# Interface substitutions in an antibody Fv modeled against a bacterial histidine kinase

The target is a bacterial histidine kinase.

Target sequence: MKEQPNLNYIKELAGDDIDFENRFIAIVKEEFPVEKDTYVGYIEQELPRAASEIVHKLKHKFNILSMEGAYKFAVTYEERLREGNTEMDMDFRKILETIETYLKTI

Starting Fv, numbered sequentially along each chain: VH: QVQLVQSGAEVKKPGASVKVSCKASGYTSNYYFFNWMRQAPGQGLEWMGWIIVKIDAGKYADKFQGRVTFTLDTSISTAYMELSRLRSDDTAVYYCARSDDFGDELDYWGQGTLVTVSS VL: DVVMTQSPLSLPVTLGQPASISCRSSQSLLNSQFGTYLHWYLQKPGQSPQLLIYKVSNRFSGVPDRFSGSGSGTDFTLKISRVEAEDVGVYYCMQSLGGRWTFGQGTKLEIK

The predicted pose of the binder on its target:
């Protein structure tokens, strides 16, 4: 079964605090598109080391959106990028597109 | 590498307030939880609450609700814990500690700040 | 609040022998999606606490493999297969379920 983003982690932290929940969601929605575009830009410029730094930031959002599998994939990819290896880019972008689509629905 | 450096020891009278600072260096991410714990002499660790840097919001342990405030000054990478209406049983070493976006494990701790409350 | 109860509170051990510390929670620490929110810390004499084990059984970076954690639900155990002098200190279990955290009372490990 394919892993899907969700708000369970954010809701667990927030409990009954709806203002906290909404602030957290808003920040993720604001930052993710910028980080995604930055990642794509670094890959297109053939800057895998710089891309690894942005993958580091993106993997935290995977955890925030309850995507443990995507997080583990990103940990491996981050290491490969430090070595100049971009072979996991296509699968990584599929994760990013899944998240992008999800964030538009909430 | 991440380092957390806390402000120096304080001596306070009952009824006063204390504000402990925790300065982070070596930071590359802003999805950290700053946690505050304390440890009375000869006693165990007690969680006081946390604040998420990016959100500038957090949660306080029930015992301290109404007496403690966590704040951040992101321009100098410093978190603050203020405890008001001090009592003698607030004498303790106060620790700040960081956890990443998982929120579960406290991987970097400050050196501790002794706060002594005596008349 | 979730109450965390450790036993024993004092643990004298002979060098090279095994040690075992028990931690019990007043409610299950299992989250069906994120696993079990139970962690172990060591505070060596004169030092700040340090993380040993997270999510029941995962050793933190740099922690020797003589340390192991196990358990489920409400009952957890930290084991040291062969106690060394550097293991002296106070061990704490801690739960982080639901964003409200509590520590156990601590177990002071000493060399006999």
């Amino acid at each position: 079964m394919k892993e899907q983003p969700n708000l369970n982690y954010i809701k667990e932290l927030a409990g009954d605090d709806i203002d906290f929940e909404n602030r957290f969601i808003a920040i993720v929605k604001e930052e993710f598109p910028v980080e995604k575009d930055t990642y794509v830009g670094y890959i297109e410029q053939e800057l895998p080391r710089a891309a690894s730094e942005i993958v580091h930031k993106l993997k935290h959002k995977f955890n925030i959106l309850s995507m443990e599998g995507a997080y583990k994939f990103a940990v491996t990819y981050e290491e490969r990028l430090r070595e100049g290896n971009t072979e996991m880019d296509m699968d990584f972008r599929k994760i990013l597109e899944t998240i992008e689509t999800y964030l538009k629905t909430i | 590498q991440v380092q957390l450096v806390q402000s120096g020891a304080e001596v306070k009278k009952p009824g006063a307030s204390v504000k402990v600072s925790c300065k982070a260096s070596g930071y590359t991410s802003n999805y950290y939880f700053f946690n505050w714990m304390r440890q009375a002499p000869g006693q165990g660790l007690e969680w006081m609450g946390w604040i998420i840097v990016k959100i500038d919001a957090g949660k306080y342990a029930d015992k301290f609700q109404g007496r403690v405030t966590f704040t951040l000054d992101t321009s100098i990478s410093t978190a603050y814990m203020e405890l008001s209406r001090l009592r003698s049983d607030d004498t303790a070493v106060y620790y700040c500690a960081r956890s990443d976006d998982f929120g579960d494990e406290l991987d970097y701790w400050g050196q501790g700040t002794l706060v002594t409350v005596s008349s | 609040d979730v109450v965390m109860t450790q036993s024993p509170l004092s643990l004298p051990v002979t060098l090279g022998q095994p040690a075992s510390i028990s931690c019990r929670s007043s409610q299950s620490l299992l989250n069906s999606q994120f696993g079990t929110y139970l962690h172990w810390y060591l505070q060596k004499p004169g030092q700040s606490p340090q993380l040993l084990i997270y999510k029941v059984s995962n050793r933190f970076s740099g922690v020797p493999d003589r340390f192991s954690g196990s358990g489920s639900g409400t009952d957890f155990t930290l084991k040291i297969s062969r106690v060394e002098a550097e293991d002296v200190g106070v061990y704490y279990c801690m739960q982080s379920l639901g964003g409200r955290w509590t520590f156990g009372q601590g177990t002071k490990l000493e060399i006999k």

All structures are computed models, and the effects on binding are estimates that have not been tested by experiment.

## 1. VH position 55

The first mutant substitutes I to Y at position 55 of VH, in CDR-H2, where the isoleucine rests against target F20, R23, F24 and I27. The result is a loss of predicted affinity relative to the starting design, which remains the reference. The mutant cannot be placed on the target with confidence, so its contacts offer no explanation. The tyrosine ring may simply be too bulky for this site.

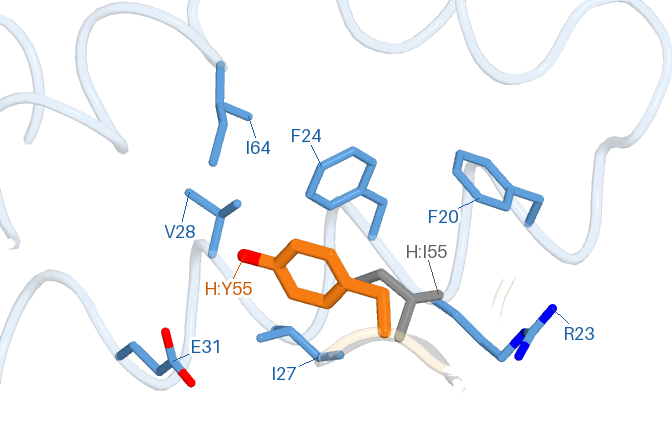
I to Y at VH position 55, with the old side chain in gray, the new one in orange, and target residues including F20, R23, F24 and I27 in blue. Throughout, dashed lines are the polar contacts of just the one model drawn; the text goes by what most predictions agree on, which may be fewer bonds.

## 2. VH position 102

Consider F to I at position 102 of VH, in CDR-H3. The phenylalanine contacts target N63, and its backbone hydrogen-bonds to target Y9. Predicted affinity is neither appreciably raised nor lowered, and the reference stands. Isoleucine keeps these interactions and adds packing against target Y9, F24 and I64, so a wider spread of contacts need not improve a design.

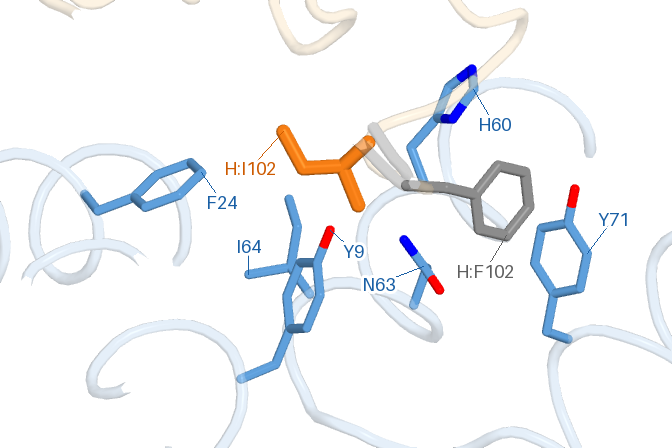
F to I at VH position 102, with target Y9, F24, N63 and I64.

## 3. VH position 54

The substitution K to Y at position 54 of VH replaces a CDR-H2 lysine that lies against target I27 and forms a salt bridge with E31. Its effect is to boost predicted binding greatly, and the mutant becomes the reference.

The tyrosine contacts target F24, I27, E31 and I64 and hydrogen-bonds to E31 and K61. Nearby, VH Y31 gains contact with target H60 while giving up its bond to E31 and its packing against F24 and K61. Tyrosine probably suits position 54 because its ring covers hydrophobic surface while its hydroxyl can satisfy the polar groups at the edge.

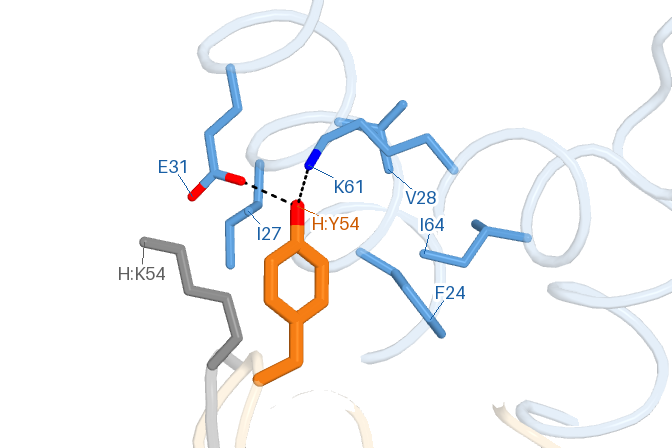
K to Y at VH position 54, with target F24, I27, E31, K61 and I64.

## 4. VH position 59 and VL position 97

This mutant combines K to N at position 59 of VH with L to I at position 97 of VL. The CDR-H2 lysine hydrogen-bonds to the target backbone at L13 and A14, whereas the CDR-L3 leucine only grazes target E12. Introduced into the reference, the pair is a large setback for predicted binding and is dropped.

VH N59 makes only marginal contact with target L13, and VL I97 has no persistent partner, although VL Y37 gains a hydrogen bond to target E12. Asparagine is plausibly too short to reach the target backbone, but the effects of the two substitutions cannot be separated.

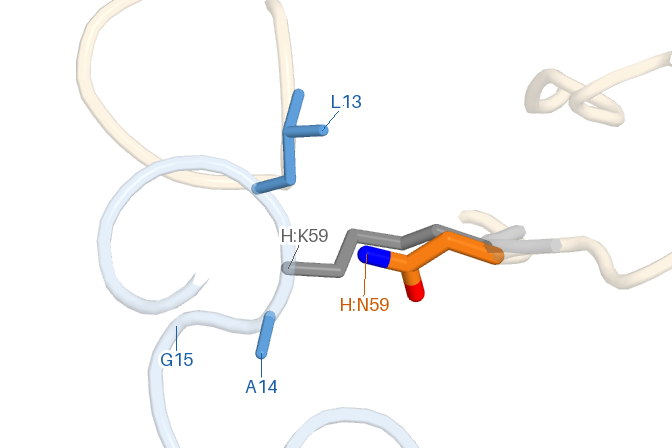
K to N at VH position 59, with target L13, A14 and G15.

## 5. VH position 58

The substitution G to F at position 58 of VH alters a CDR-H2 glycine that lightly brushes target F20. In the models it weakens binding, and the reference is unchanged. The ring finds no stable contact with the target, though VL L97 now meets target E12. The contacts do not explain the loss; the loop may need the small size or backbone freedom of glycine.

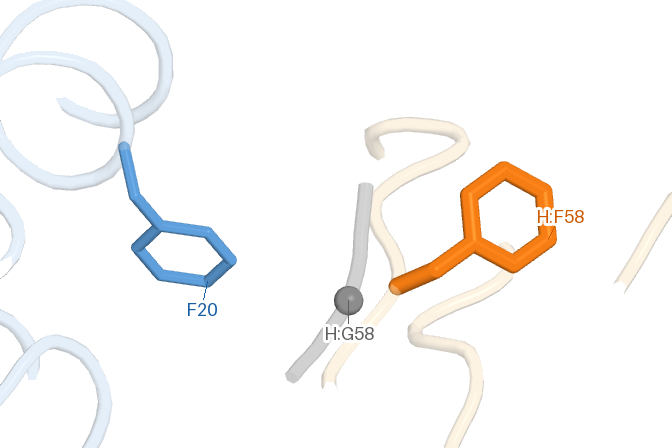
G to F at VH position 58, with target F20.

## 6. VH positions 33 and 101

Here VH carries F to L at position 33, in CDR-H1, and D to L at position 101, in CDR-H3. The phenylalanine lies against target L13, and the aspartate contacts and hydrogen-bonds to target H60. The predicted hold on the target is essentially neither tighter nor looser, and the mutant is set aside.

VH L33 loses touch with target L13. VH L101 meets target Y9, F24 and I64 and bonds to Y9 through its backbone, while VH F102 takes up contact with target H60. A loss at one site may offset a gain at the other, though this mutant alone cannot show it.

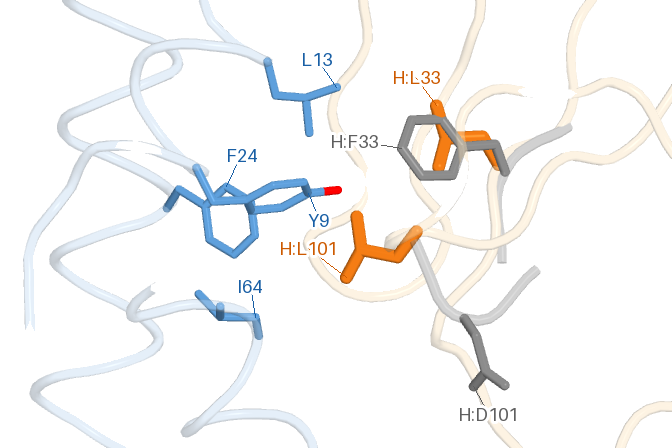
F to L at VH position 33 and D to L at VH position 101, with the old binder overlaid on the new pose beside target Y9, L13, F24 and I64.

## 7. VH positions 31 and 56

Two VH substitutions are paired: Y to K at position 31 and D to Y at position 56. The CDR-H1 tyrosine contacts target H60 and hydrogen-bonds to K61, while the CDR-H2 aspartate scarcely reaches target R23. The result is a large loss of predicted affinity, and neither is retained.

Neither new side chain engages the target steadily, and the pose shifts. VH Y54 loses its packing against target F24 and E31, and VH D101 its bond to target H60, although VH I52 and VL F34 gain contacts. Placing a lysine near target K61 may be electrostatically unfavorable, but either substitution could contribute.

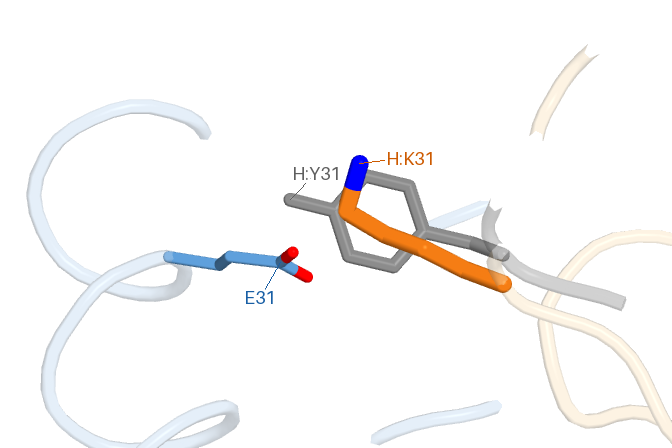
Y to K at VH position 31, with the old binder overlaid on the new pose beside target E31.

## 8. VH position 104 and VL position 33

Consider D to R at position 104 of VH together with Q to Y at position 33 of VL. The CDR-H3 aspartate has no lasting target contact, and the CDR-L1 glutamine hydrogen-bonds to target N8 and the backbone of S66. Predicted affinity is raised, and the double mutant becomes the reference.

VH R104 lies against target Y9 and L13 and forms a salt bridge with E12. VL Y33 contacts target N6 and N8, keeping the bond to N8. Some VL interactions lapse, including the backbone bond from VL G98 to target E12. Exchanging a negative charge for a positive one near that glutamate is a plausible benefit, although the gain belongs to the pair.

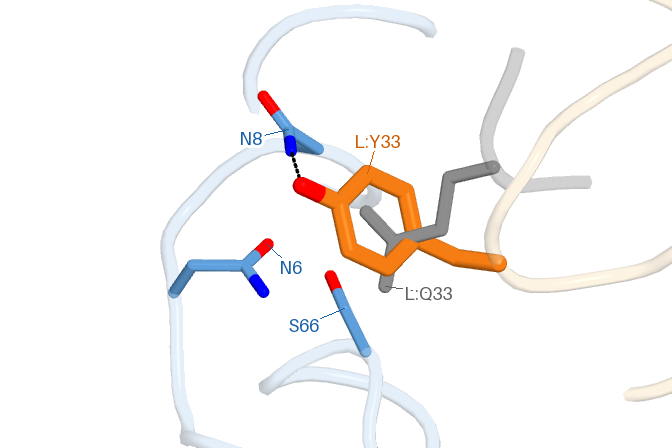
Q to Y at VL position 33, with target N6, N8 and S66.

## 9. VH position 54

The substitution Y to D at position 54 of VH removes a ring that, in the current reference, rests on target F24 and I64. Its effect is to reduce predicted binding, so tyrosine stays.

The aspartate only skims target E31. VH Y31 loses contact with target K57, VH I55 loses contact with target F20, and a backbone bond to target R23 passes from VH I55 to VH D56. A short acidic side chain presumably leaves the hydrophobic surface uncovered and is repelled by the target glutamate.

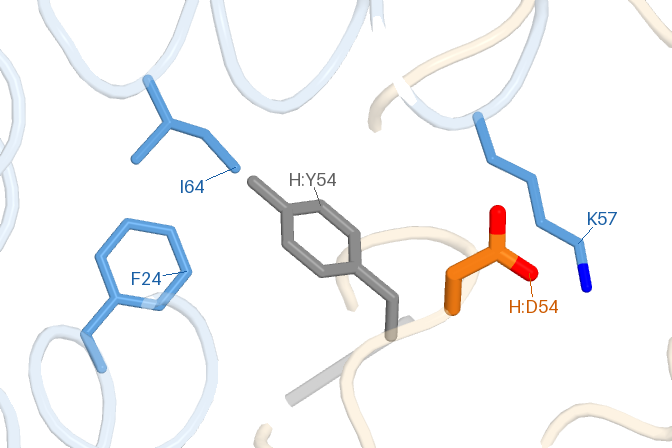
Y to D at VH position 54, with target F24, K57 and I64.

## 10. VH position 52

This mutant has I to L at position 52 of VH, where the CDR-H2 isoleucine makes only glancing contact with target L13, F20 and F24. Introduced into the reference, it improves predicted binding and is carried forward. Leucine settles against target F24, while VH Y31 gains contact with target I64 and VH K59 with target F20. Because the two side chains are isomers, the benefit probably comes from shape, with leucine branching farther from the backbone.

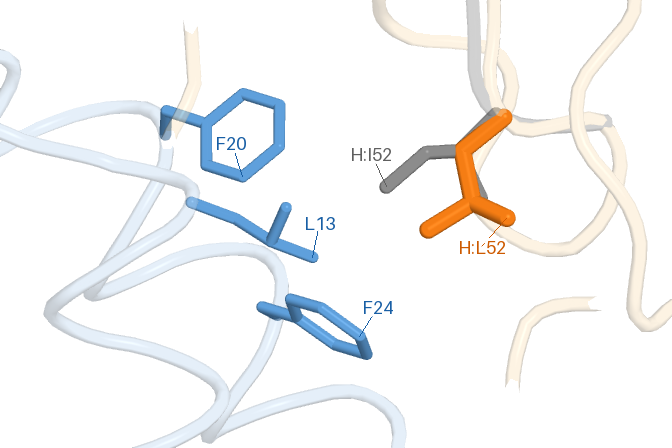
I to L at VH position 52, with target L13, F20 and F24.

## 11. VH position 55

The same exchange, I to L at position 55 of VH, affects a residue lying against target F20, F24 and I27. In the models it leaves binding about unchanged, and the reference keeps isoleucine. Leucine preserves those contacts and adds packing and a backbone hydrogen bond with target R23. Given the result with tyrosine, this site appears to prefer a medium aliphatic side chain, with little regard to branching.

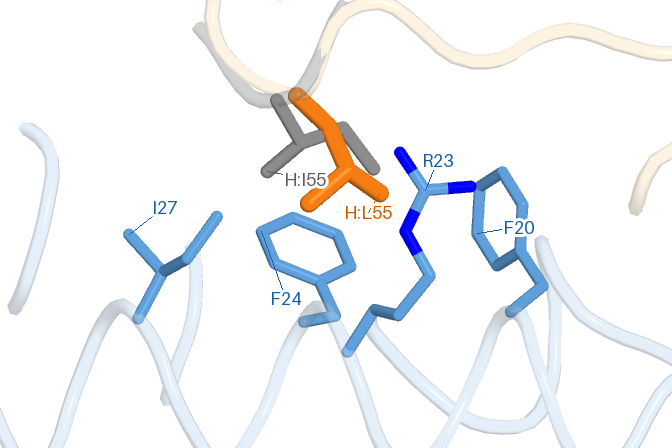
I to L at VH position 55, with target F20, R23, F24 and I27.

## 12. VH position 31

The substitution Y to G at position 31 of VH removes a side chain that contacts target K57, H60 and I64 and hydrogen-bonds to K61. The predicted hold on the target is much looser, and the reference stands.

Glycine retains only a trace of contact with target H60. Losses extend to VH W50 with target L13, VH Y54 with target E31, and VL G99 with target E12, although VH D101 gains a bond to target N63. The tyrosine probably steadies the wider interface, which also fits the mutant carrying lysine here.

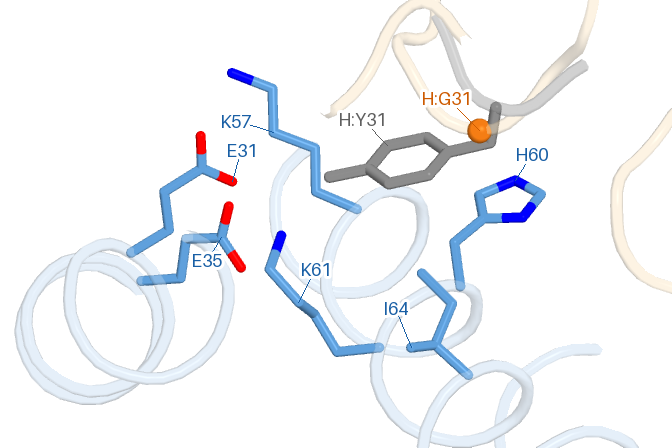
Y to G at VH position 31, with target K57, H60, K61 and I64.

## 13. VL position 33

This mutant has Y to R at position 33 of VL, where the tyrosine contacts target N6 and N8 and hydrogen-bonds to N8. The result is near parity in predicted affinity, and tyrosine is kept. Arginine only brushes target N6, S66 and E68, which suggests that the lost contacts contribute little.

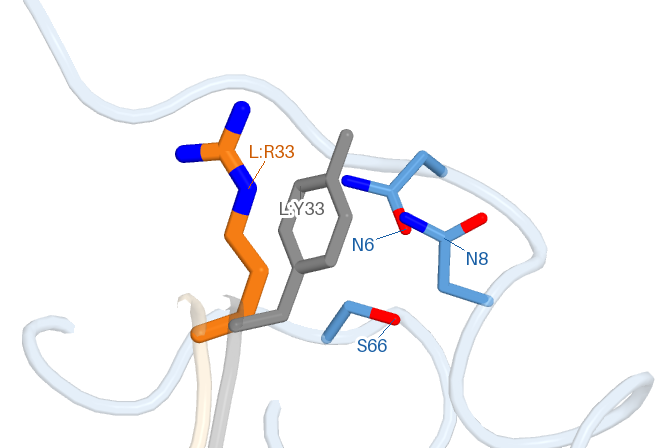
Y to R at VL position 33, with target N6, N8 and S66.

## 14. VH position 101

Consider D to L at position 101 of VH, now on its own. The aspartate contacts and hydrogen-bonds to target H60, and its backbone bonds to target Y9 and N63. Predicted affinity is raised, and this mutant becomes the reference.

Leucine keeps the backbone bond to target Y9 and lies against Y9 and I64. VH F102 gains contact with target Y9, H60 and I64, while a few contacts lapse, including that of VH Y54 with target I64. Better burial of hydrophobic surface by CDR-H3 is the likely reason. The result hints that F to L at VH position 33 masked a benefit in mutant 6, though the backgrounds differ.

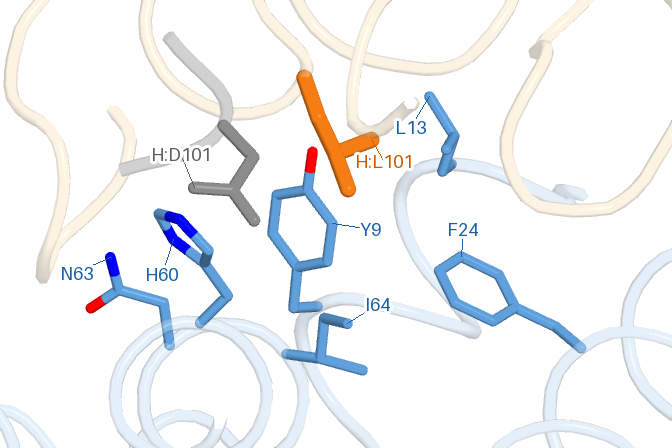
D to L at VH position 101, with target Y9, H60, N63 and I64.

## 15. VL position 33

The substitution Y to L at position 33 of VL replaces a tyrosine that now contacts target N63 and E68 and hydrogen-bonds to N63. Its effect is to leave predicted binding much as it was, and the reference is unchanged. Leucine rests against target S66 instead. With shifting partners and similar outcomes for unlike side chains, this position seems permissive.

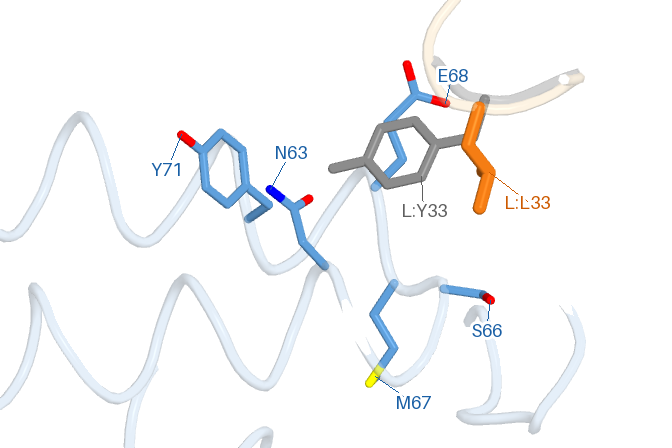
Y to L at VL position 33, with target N63, S66 and E68.

## 16. VH position 104

This mutant has R to Y at position 104 of VH. The arginine contacts and hydrogen-bonds to target Y9 and forms a salt bridge with E12. Introduced into the reference, the substitution is a setback for predicted binding and is not kept.

Tyrosine lies against target Y9 and L13 but makes neither polar interaction, and VH F102 loses contact with target Y9 and I64. New hydrogen bonds elsewhere, including one from VL N31 to target E12, apparently do not compensate. The charge pairing therefore probably matters.

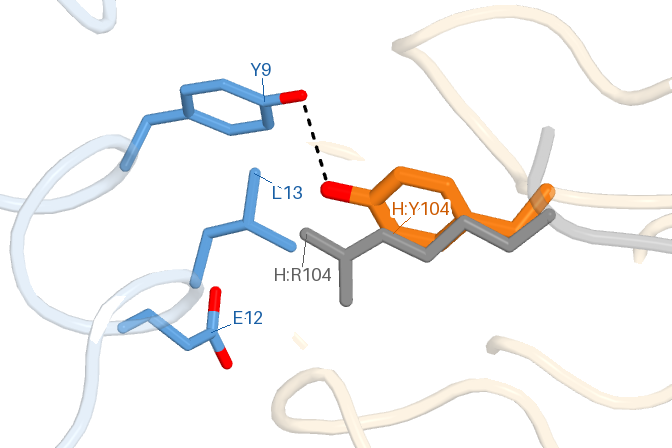
R to Y at VH position 104, with target Y9, E12 and L13.

## The best design and the target's preferences

The best design is mutant 14, which has a confidently modeled interface and is predicted to bind far better than the start. In VH it carries I to L at position 52, K to Y at position 54, D to L at position 101 and D to R at position 104. In VL it carries Q to Y at position 33.

Final sequence: VH: QVQLVQSGAEVKKPGASVKVSCKASGYTSNYYFFNWMRQAPGQGLEWMGWILVYIDAGKYADKFQGRVTFTLDTSISTAYMELSRLRSDDTAVYYCARSDLFGRELDYWGQGTLVTVSS VL: DVVMTQSPLSLPVTLGQPASISCRSSQSLLNSYFGTYLHWYLQKPGQSPQLLIYKVSNRFSGVPDRFSGSGSGTDFTLKISRVEAEDVGVYYCMQSLGGRWTFGQGTKLEIK

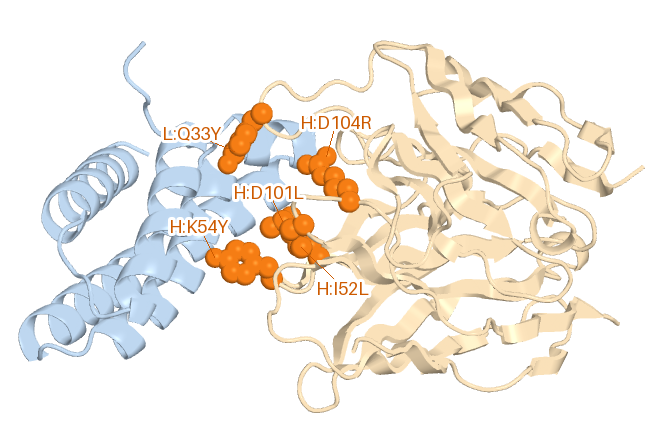
The final complex, with the target in pale blue, the binder in pale orange, and side chains that differ from the start as orange spheres.

The predictions favor an interface carried mainly by VH, covering the hydrophobic surface of target Y9, L13, F20, F24, I27 and I64. Tyrosines at VH positions 31 and 54 combine this packing with hydrogen bonds to target K61 and E31. Leucine is favored at VH positions 52 and 101, while VH position 55 accepts isoleucine or leucine, and VH position 102 phenylalanine or isoleucine. VH F33 and W50 add aromatic contact with target L13, though neither is varied alone.

Long basic side chains appear to suit the polar sites: arginine at VH position 104 for target E12 and, less certainly, lysine at VH position 59 for target D17 and the A14 backbone. VL position 33 tolerates varied chemistry. The predictions disfavor removing the ring at VH position 31, placing a charged residue at VH position 54, and introducing a bulky aromatic at VH position 55 or 58 or in place of VH R104.